# Reading a modelled antibody interface on the copper chaperone CopA(Z)

## The surface being covered

The binder sits over one end of a small, compact domain: the loop that carries the copper-binding cysteines, the start of the helix after it, and the strand and loop edges alongside. The target is the soluble copper chaperone CopA(Z) from Enterobacterales, and the binder is an antibody Fv with a heavy and a light chain.

Both the structures and the rankings here are computed, by scoring interfaces that a model built, and nothing has been measured. Whether any of these designs really binds is unknown.

Target: MSQTIDLTLDGLSCGHCVKRVKESLEQRPDVEQADVSITEAHVTGTASAEQLIETIKQAGYDASVSHPKG

Starting design: VH: QVQLKESGPGLVAPSQSLSITCTVSGFSLTDHLIHWVRQPPGKGLEWLGVIHLWGSTTYNSALMSRLSINRDNSKSQVFLKLNSLQTDDTAIYYCARDNDTYEIPLYYWGQGTLVTVSA VL: DIQMTQSPASLSASVGETVTITCRASENIEDYLAWYQHKQGKSPQLLVYNADNLAEGVPSRFSGSGSGTQFSLKINSLQPEDFGSYYCQHYYDETYTFGGGTKLEIK

Backbone model:
């Protein structure tokens, strides 16, 4: 069942950094869509949060599961 | 409104350490990146480094052995430390923040503070 | 690290002239390039971002162009307030590098 996982990000400081993360996530067969900014990612698909975080770390950045924004 | 202000020692002897404080207001340090830039007299701008949202840092490779950037989010302060000072570290030092949409990394600037390294 | 080579290092011009400053990147940086003006006694001021987008409040006589490795800043019809130093800077990757600067002086 498809779901959206919300992540916070660290280490991004540039627009190319955002593109790199988005492409790395969307290359996964279990990711339908990734909406990525400097501060956060919203990833829709069947991948687990742990898989998404590992993918982001392999791209050179850091991530964790988000809390809802106030 | 977004404001940044550098405060430094003015005059420092060679071989000592430089500490500069960037005090910010109008935003949280957990939401924006703070960069450091300097300009030696008669020379160009030199990017020194950045502190990211979670406190990790990236430095200019030429200076990274002597440079550290830290912060205290509760005081809205970012700190630049440069060790083993040489006279060519004399410069105006600036802190800068990205814009609200994160498209522009050096959008808001402090007024700068001159540090002179002299015997 | 990506190197930025800026030319010329200095330039003399008269009010009303048009000048062009160039910047070359050692690697493809797409359009992640900014231009700054820096006048003595002032903080640097953003002029152009993403190669060709004029920053808020910047006069339209300034324009940026280029992509990849070759970039230009053009200043049409120079005004007295335009004299000072100009820097390109990339933000393509995690490090940021300025060009060496161009000092624009009154002839």
């Amino acid at each position: 069942m498809s779901q959206t996982i919300d992540l916070t990000l660290d280490g991004l400081s540039c627009g190319h950094c955002v593109k790199r993360v988005k492409e790395s996530l969307e290359q996964r067969p279990d990711v339908e869509q990734a909406d990525v900014s400097i501060t956060e990612a919203h990833v829709t698909g069947t991948a687990s949060a742990e898989q998404l975080i590992e993918t982001i770390k392999q791209a050179g950045y850091d991530a964790s599961v988000s809390h809802p924004k106030g | 409104q977004v404001q940044l202000k550098e405060s430094g020692p003015g005059l420092v002897a060679p071989s000592q350490s430089l500490s500069i404080t960037c005090t910010v207001s109008g935003f949280s340090l957990t939401d924006h990146l703070i960069h450091w830039v300097r300009q030696p007299p008669g020379k160009g701008l030199e990017w020194l480094g950045v502190i990211h949202l979670w406190g990790s840092t990236t430095y200019n490779s030429a200076l990274m052995s002597r440079l550290s950037i830290n912060r205290d989010n509760s005081k809205s302060q970012v700190f630049l430390k440069l060790n083993s000072l040489q006279t060519d570290d004399t410069a105006i030092y600036y802190c800068a923040r990205d814009n609200d949409t994160y498209e522009i990394p050096l959008y808001y600037w402090g007024q700068g503070t001159l540090v002179t390294v002299s015997a | 690290d990506i190197q930025m080579t800026q030319s010329p290092a200095s330039l003399s011009a008269s009010v009303g002239e048009t000048v062009t400053i160039t910047c070359r990147a050692s690697e493809n940086i797409e359009d992640y390039l900014a231009w700054y003006q820096h006048k003595q006694g002032k903080s640097p001021q953003l002029l152009v971002y993403n190669a060709d987008n004029l920053a808020e409040g910047v006069p339209s006589r300034f324009s940026g162009s280029g992509s990849g490795t070759q970039f230009s800043l053009k200043i049409n019809s120079l005004q007295p307030e335009d004299f000072g130093s100009y820097y390109c800077q990339h933000y393509y990757d995690e490090t940021y590098t300025f060009g060496g600067g161009t000092k624009l002086e009154i002839k």

Residues are numbered sequentially along each chain, not by an antibody scheme. In the starting model, heavy W54 lies over target T8, L9, D10, D62 and A63, while heavy H52 and L33 cover G11 and S13. Heavy Y102 rests on I38 and T39. On the light chain, E30 forms a salt bridge with K19, Y32 and Y92 meet the helix start at G15 and H16, and Y96 reaches S13. This design is the first reference, and each variant is compared with the reference of the moment.

## H1 and H2 over the strand and loop

The first variant joins heavy L33N + W54Y. L33 packs against target S13. W54 covers the strand from T8 to D10 plus D62 and A63, and its backbone hydrogen-bonds to D10. The variant ranks lower, so the reference stands. The model gives no reliable placement for either new residue. Asparagine gives up greasy surface and tyrosine is smaller than tryptophan, so lost packing is a plausible reason, but the two edits can't be separated.

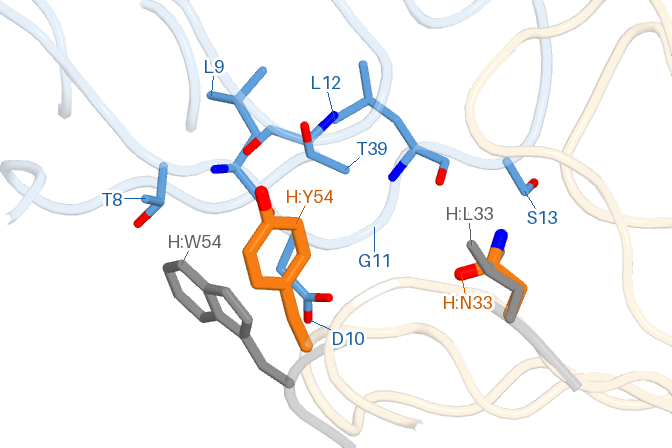
Heavy W54Y and L33N laid onto the earlier design's pose, with the old side chains in gray, the new ones in orange and target residues T8 to S13 and T39 in blue. Dashes in these pictures mark polar contacts in a single prediction; the discussion ignores those that don't recur across predictions.

Next comes heavy H52Y alone. H52 packs on target G11. This variant also ranks lower and is not kept. The position of Y52 is uncertain in the model; tyrosine is larger than histidine, and may simply crowd this setting.

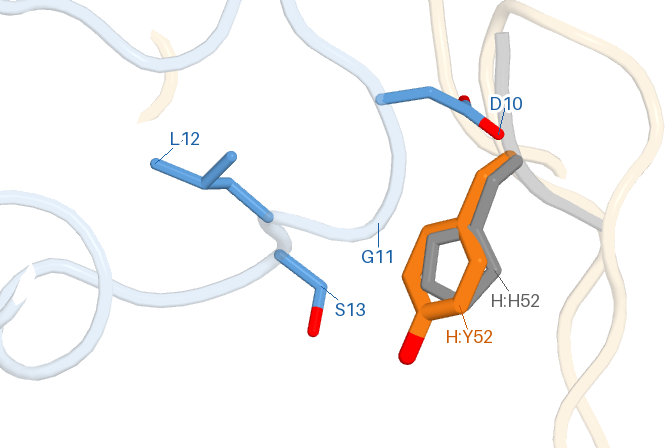
Heavy H52Y laid onto the earlier design's pose, with target D10, G11, L12 and S13.

## L3, L1 and H3 around the helix start

Light Y92D is a single edit at a residue that both packs on target H16 and hydrogen-bonds to it. The variant ranks lower, leaving the reference as it was. No trustworthy contacts can be read for D92, but aspartate has no aromatic ring to lay against H16, which probably matters.

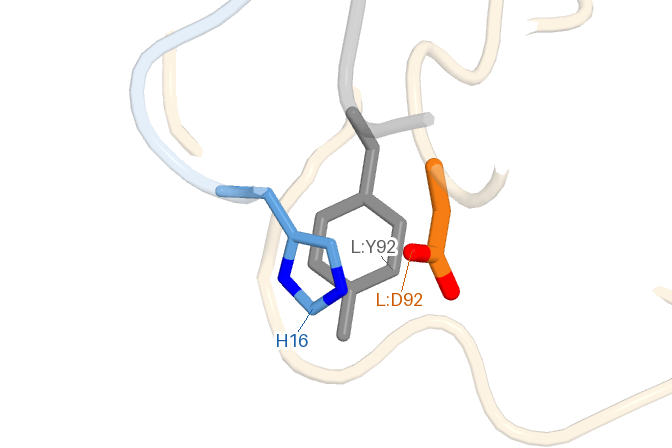
Light Y92D beside target H16.

Three edits come together in heavy Y102I + light E30F + light Y91F. Heavy Y102 packs on target I38 and T39, light E30 holds the salt bridge to K19, and light Y91 only grazes C14. The modelled interface deteriorates, and the reference is unchanged. All three new side chains are poorly resolved. Phenylalanine cannot pair with K19's charge, a likely cost, though the other two edits may share the blame.

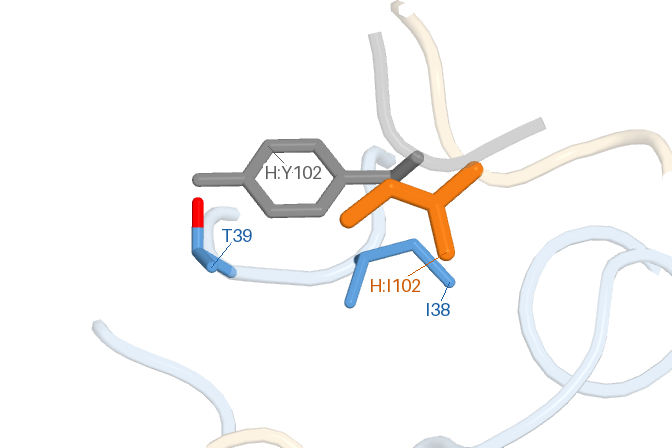
Heavy Y102I near target I38 and T39.

Heavy S56D + light E94M touches two separate spots: S56 hydrogen-bonds to target D10, and E94 packs on C17. The variant ranks lower and is dropped. Neither replacement has a dependable pose. Aspartate would bring a second negative charge towards D10, which may repel, but E94M is untested on its own.

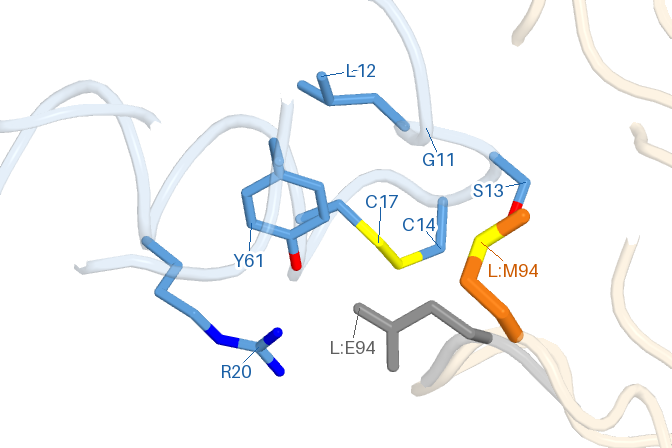
Light E94M laid onto the earlier design's pose, with target G11 to C14, C17, R20 and Y61.

In heavy D100S + light Y32F, D100 has no steady contact with the target, while Y32 packs on G15 and H16. This variant ranks higher, and both edits carry forward into a new reference. S100 still makes no steady contact, and F32 now packs on G15 alone. The contacts don't explain the gain, nor show which edit brings it.

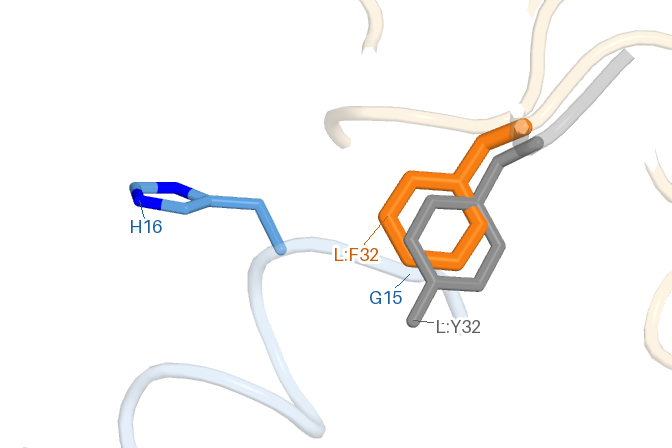
Light Y32F near target G15 and H16, with the old binder laid onto the new pose.

Heavy T101S removes one methyl group from a residue with no steady target contact. The modelled interface improves again, and S101 joins the reference. It now hydrogen-bonds to target S37, pairs backbone to backbone with I38 and packs on T39. Nearby, heavy Y102 gains a hydrogen bond to D35 and H52 reaches S13, while light E94 loses its packing on C14. The smaller side chain may let H3 settle closer.

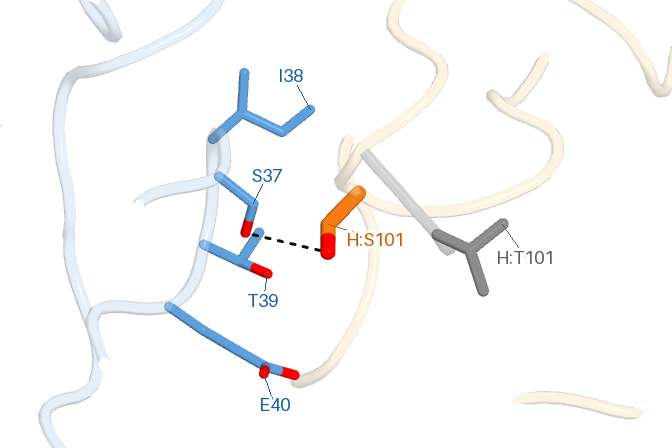
Heavy T101S near target S37, I38, T39 and E40, with the old binder laid onto the new pose.

## H2 on the strand edge, with H3 and L3 beside it

Heavy H52Y + W54F + T57A reworks H2. In the current reference, the H52 side chain hydrogen-bonds to the backbone of target L12 and packs on G11, L12 and S13. W54 covers D10, D62, A63 and S64, and T57 touches nothing steadily. The variant ranks far lower; the reference stays. Y52 keeps G11 and L12 but loses S13 and the hydrogen bond. F54 keeps its backbone bond to D10 and packs on T8, D10, D62 and A63. Heavy S101 also loses its bonds to S37 and I38, which could account for much of the drop.

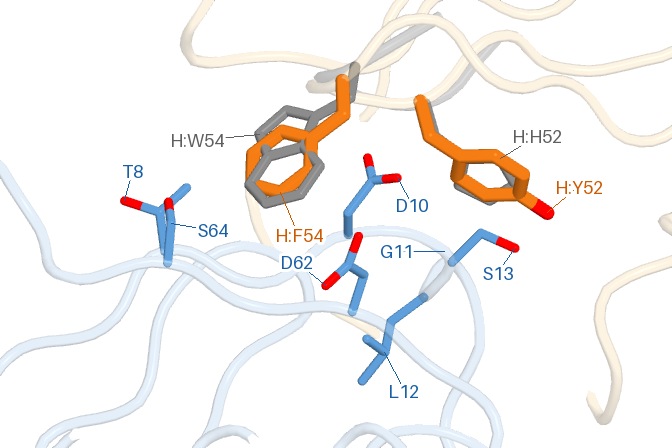
Heavy W54F and H52Y over target T8, D10 to S13, D62 and S64.

Heavy W54F + I104P pairs the same edit at 54 with one in H3, where I104 packs on target C14 and I38. The result is again a far lower rank, with nothing carried forward. P104 sits on S13 and I38, and F54 keeps its backbone bond to D10. Light E94 gains contacts with S13 and C14, but heavy S101 loses its bond to S37 and Y102 its bond to D35. Those lost polar contacts are a reasonable suspect.

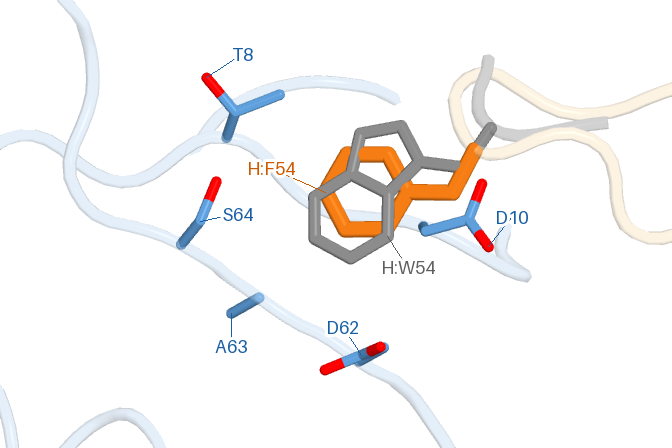
Heavy W54F over target T8, D10, D62, A63 and S64.

Heavy W54F + I104P + light Y96F adds one edit to that pair. Y96 packs on target S13, and its side chain hydrogen-bonds to the S13 backbone. This variant ranks level with the reference, which is retained. F96 keeps the packing and drops the hydrogen bond; S101 still loses S37. Since only Y96F separates this variant from the previous one, the edit appears to help in that background, perhaps because phenylalanine has no hydroxyl to satisfy.

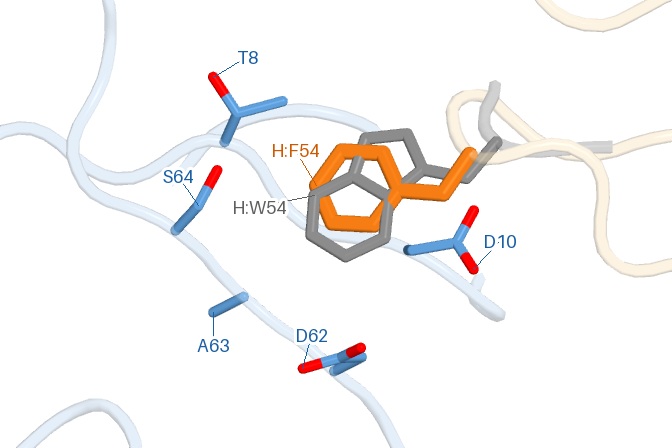
Heavy W54F over target T8, D10, D62, A63 and S64, from the variant that also carries light Y96F.

## Around H16 and K19 again

Heavy I104V + light E30I + light Y92S trims I104 on target C14 and I38, replaces the acid that bridges to K19, and removes the ring over H16. The variant ranks far lower, and the reference holds. The model commits to no position for the new residues. Losing the charge pair and the aromatic packing would fit the fall, but the shares are unknown.

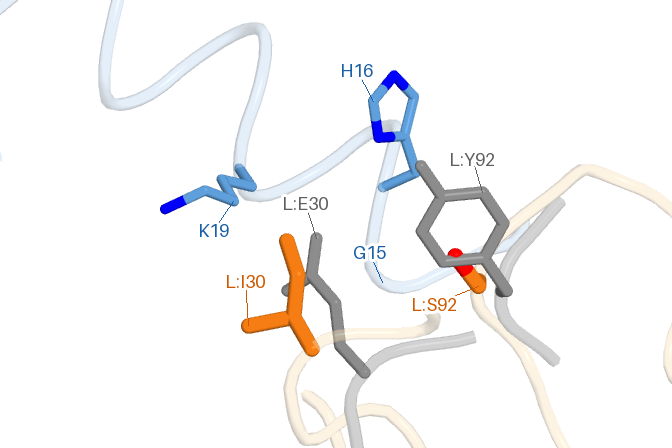
Light Y92S and E30I near target G15, H16 and K19.

Heavy V50P + S56G + light Y92F changes a residue that just brushes target S13, the serine bonded to D10, and the tyrosine over H16. The modelled interface deteriorates badly, and no edit is kept. The new contacts are unreadable. Proline restricts the backbone and glycine has no side chain to bond with D10, so either could contribute. Y92F can't be judged from this mixture.

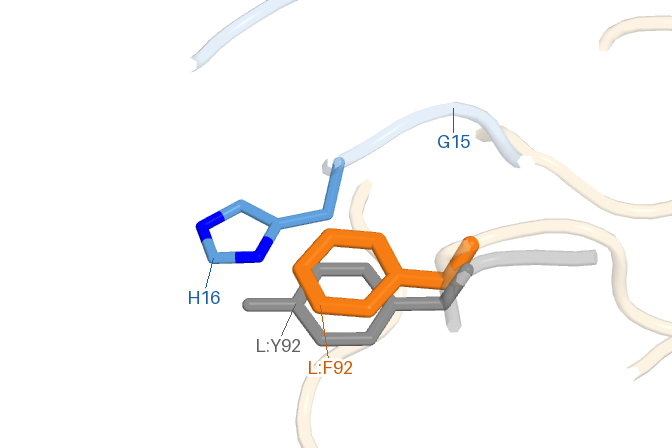
Light Y92F laid onto the earlier design's pose, with target G15 and H16.

## H2 over D10 and S13

Heavy W54F now stands alone, replacing the tryptophan that spans target D10, D62, A63 and S64. It ranks far lower, so W54 remains in the reference. F54 keeps the backbone bond to D10 but packs only on D10 and D62. Y102 loses its bond to D35, and S101 bonds to S37 through its backbone instead. The smaller ring probably covers too little in this setting.

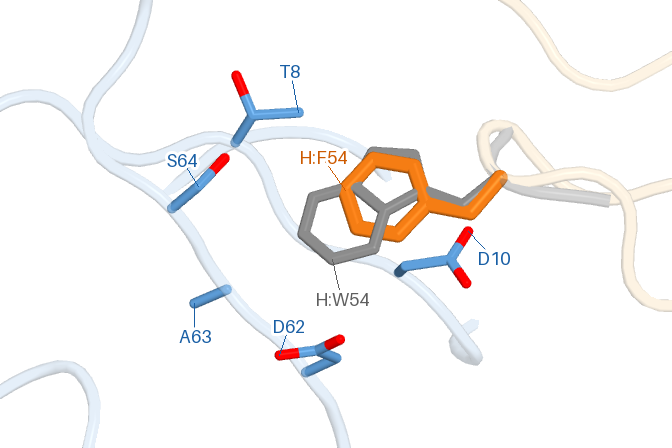
Heavy W54F as a single edit over target T8, D10, D62, A63 and S64.

Heavy H52Y + W54F + light Y96F combines edits at three residues already described: H52 on the G11 to S13 loop, W54 on the strand edge and Y96 on S13. The variant ranks higher, and all three edits enter the reference. Y52 packs on G11, L12 and S13 and hydrogen-bonds to S13. F54 packs on T8 and D10 with its backbone bond intact, and F96 covers S13 and C14. The three aromatic rings may suit one another here, but no variant isolates their shares.

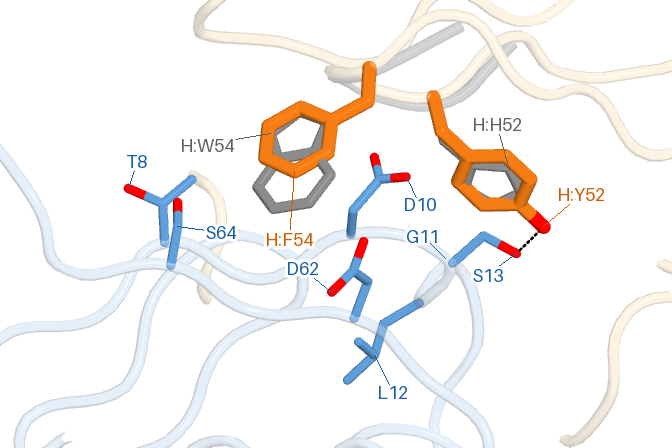
Heavy W54F and H52Y over target T8, D10 to S13, D62 and S64, from the variant that also carries light Y96F.

## H3 and the loop edges

Heavy I104P + light E30D + light E94P alters I104 on target I38, E30 in its salt bridge with K19, and E94 against C14. The variant ranks far lower and is set aside. None of the three replacements is placed with confidence. Aspartate keeps the charge but is shorter, so it may reach K19 less well; the prolines could matter as much.

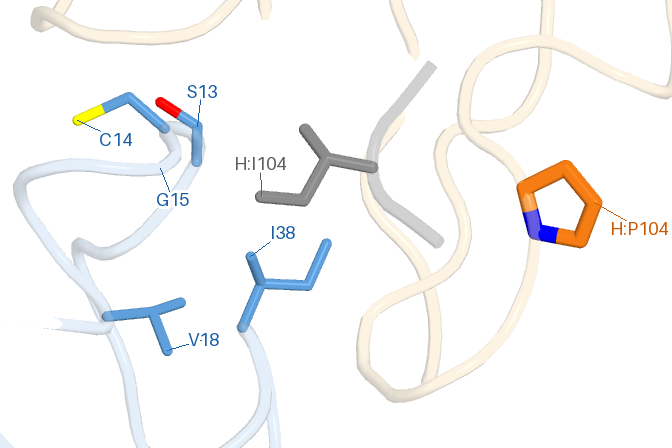
Heavy I104P laid onto the earlier design's pose, with target S13, C14, G15, V18 and I38.

Heavy T30S + Y102Q pairs a residue without steady contact with one that hydrogen-bonds to target D35 and packs on D35, V36 and S37. Its rank falls far below the reference, which is kept. The model can't pin down either new side chain. Glutamine is polar but lacks a ring, so lost aromatic packing is the likelier cause.

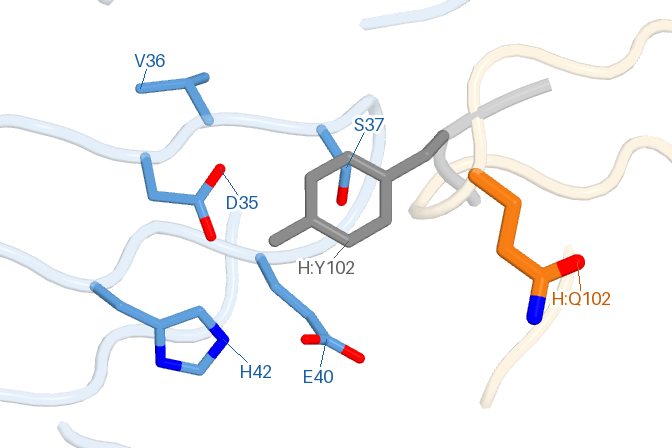
Heavy Y102Q laid onto the earlier design's pose, with target D35, V36, S37, E40 and H42.

## The final design and what this surface wants

The overall best is therefore the reference carrying heavy H52Y + W54F + D100S + T101S and light Y32F + Y96F. It ranks far higher than the starting design, and its modelled interface is confident.

Final design: VH: QVQLKESGPGLVAPSQSLSITCTVSGFSLTDHLIHWVRQPPGKGLEWLGVIYLFGSTTYNSALMSRLSINRDNSKSQVFLKLNSLQTDDTAIYYCARDNSSYEIPLYYWGQGTLVTVSA VL: DIQMTQSPASLSASVGETVTITCRASENIEDFLAWYQHKQGKSPQLLVYNADNLAEGVPSRFSGSGSGTQFSLKINSLQPEDFGSYYCQHYYDETFTFGGGTKLEIK

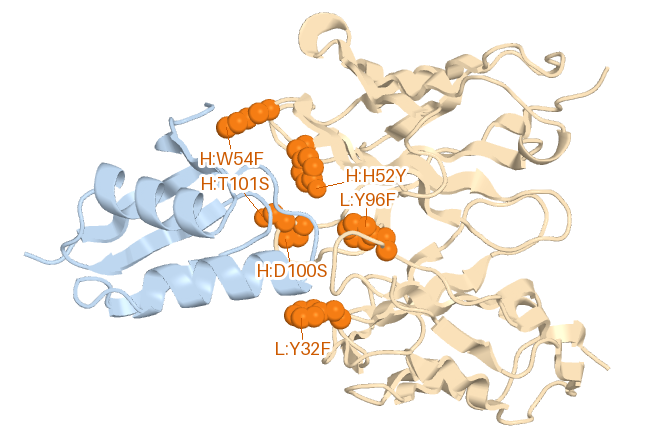
The whole final complex, with the target in pale blue, the binder in pale orange and the side chains that differ from the start as orange spheres.

The predictions favor aromatic side chains around the cysteine loop. Heavy 52 and 54 and light 96 work as Y, F and F together, yet H52Y and W54F each rank lower alone, so they are best treated as a set. Heavy 54 also bonds to target D10 through its backbone.

In H3, a small serine at heavy 101 is the clearest single gain, bonding to S37 and I38. Heavy 102 seems to want tyrosine, for both its ring and its bond to D35, and heavy 104 a greasy isoleucine on I38, though their replacements were only tried in combinations.

On the light chain, keep glutamate at 30 for K19: every variant that replaces it ranks lower, always with other edits present. Keep tyrosine at 92 over H16, where aspartate alone already costs rank. Phenylalanine at 32 is favored, but only alongside heavy D100S.

What to avoid follows with similar caution: acid at light 92, probably acid or glycine at heavy 56 beside D10, and proline in the contacting loops unless the model clearly supports it.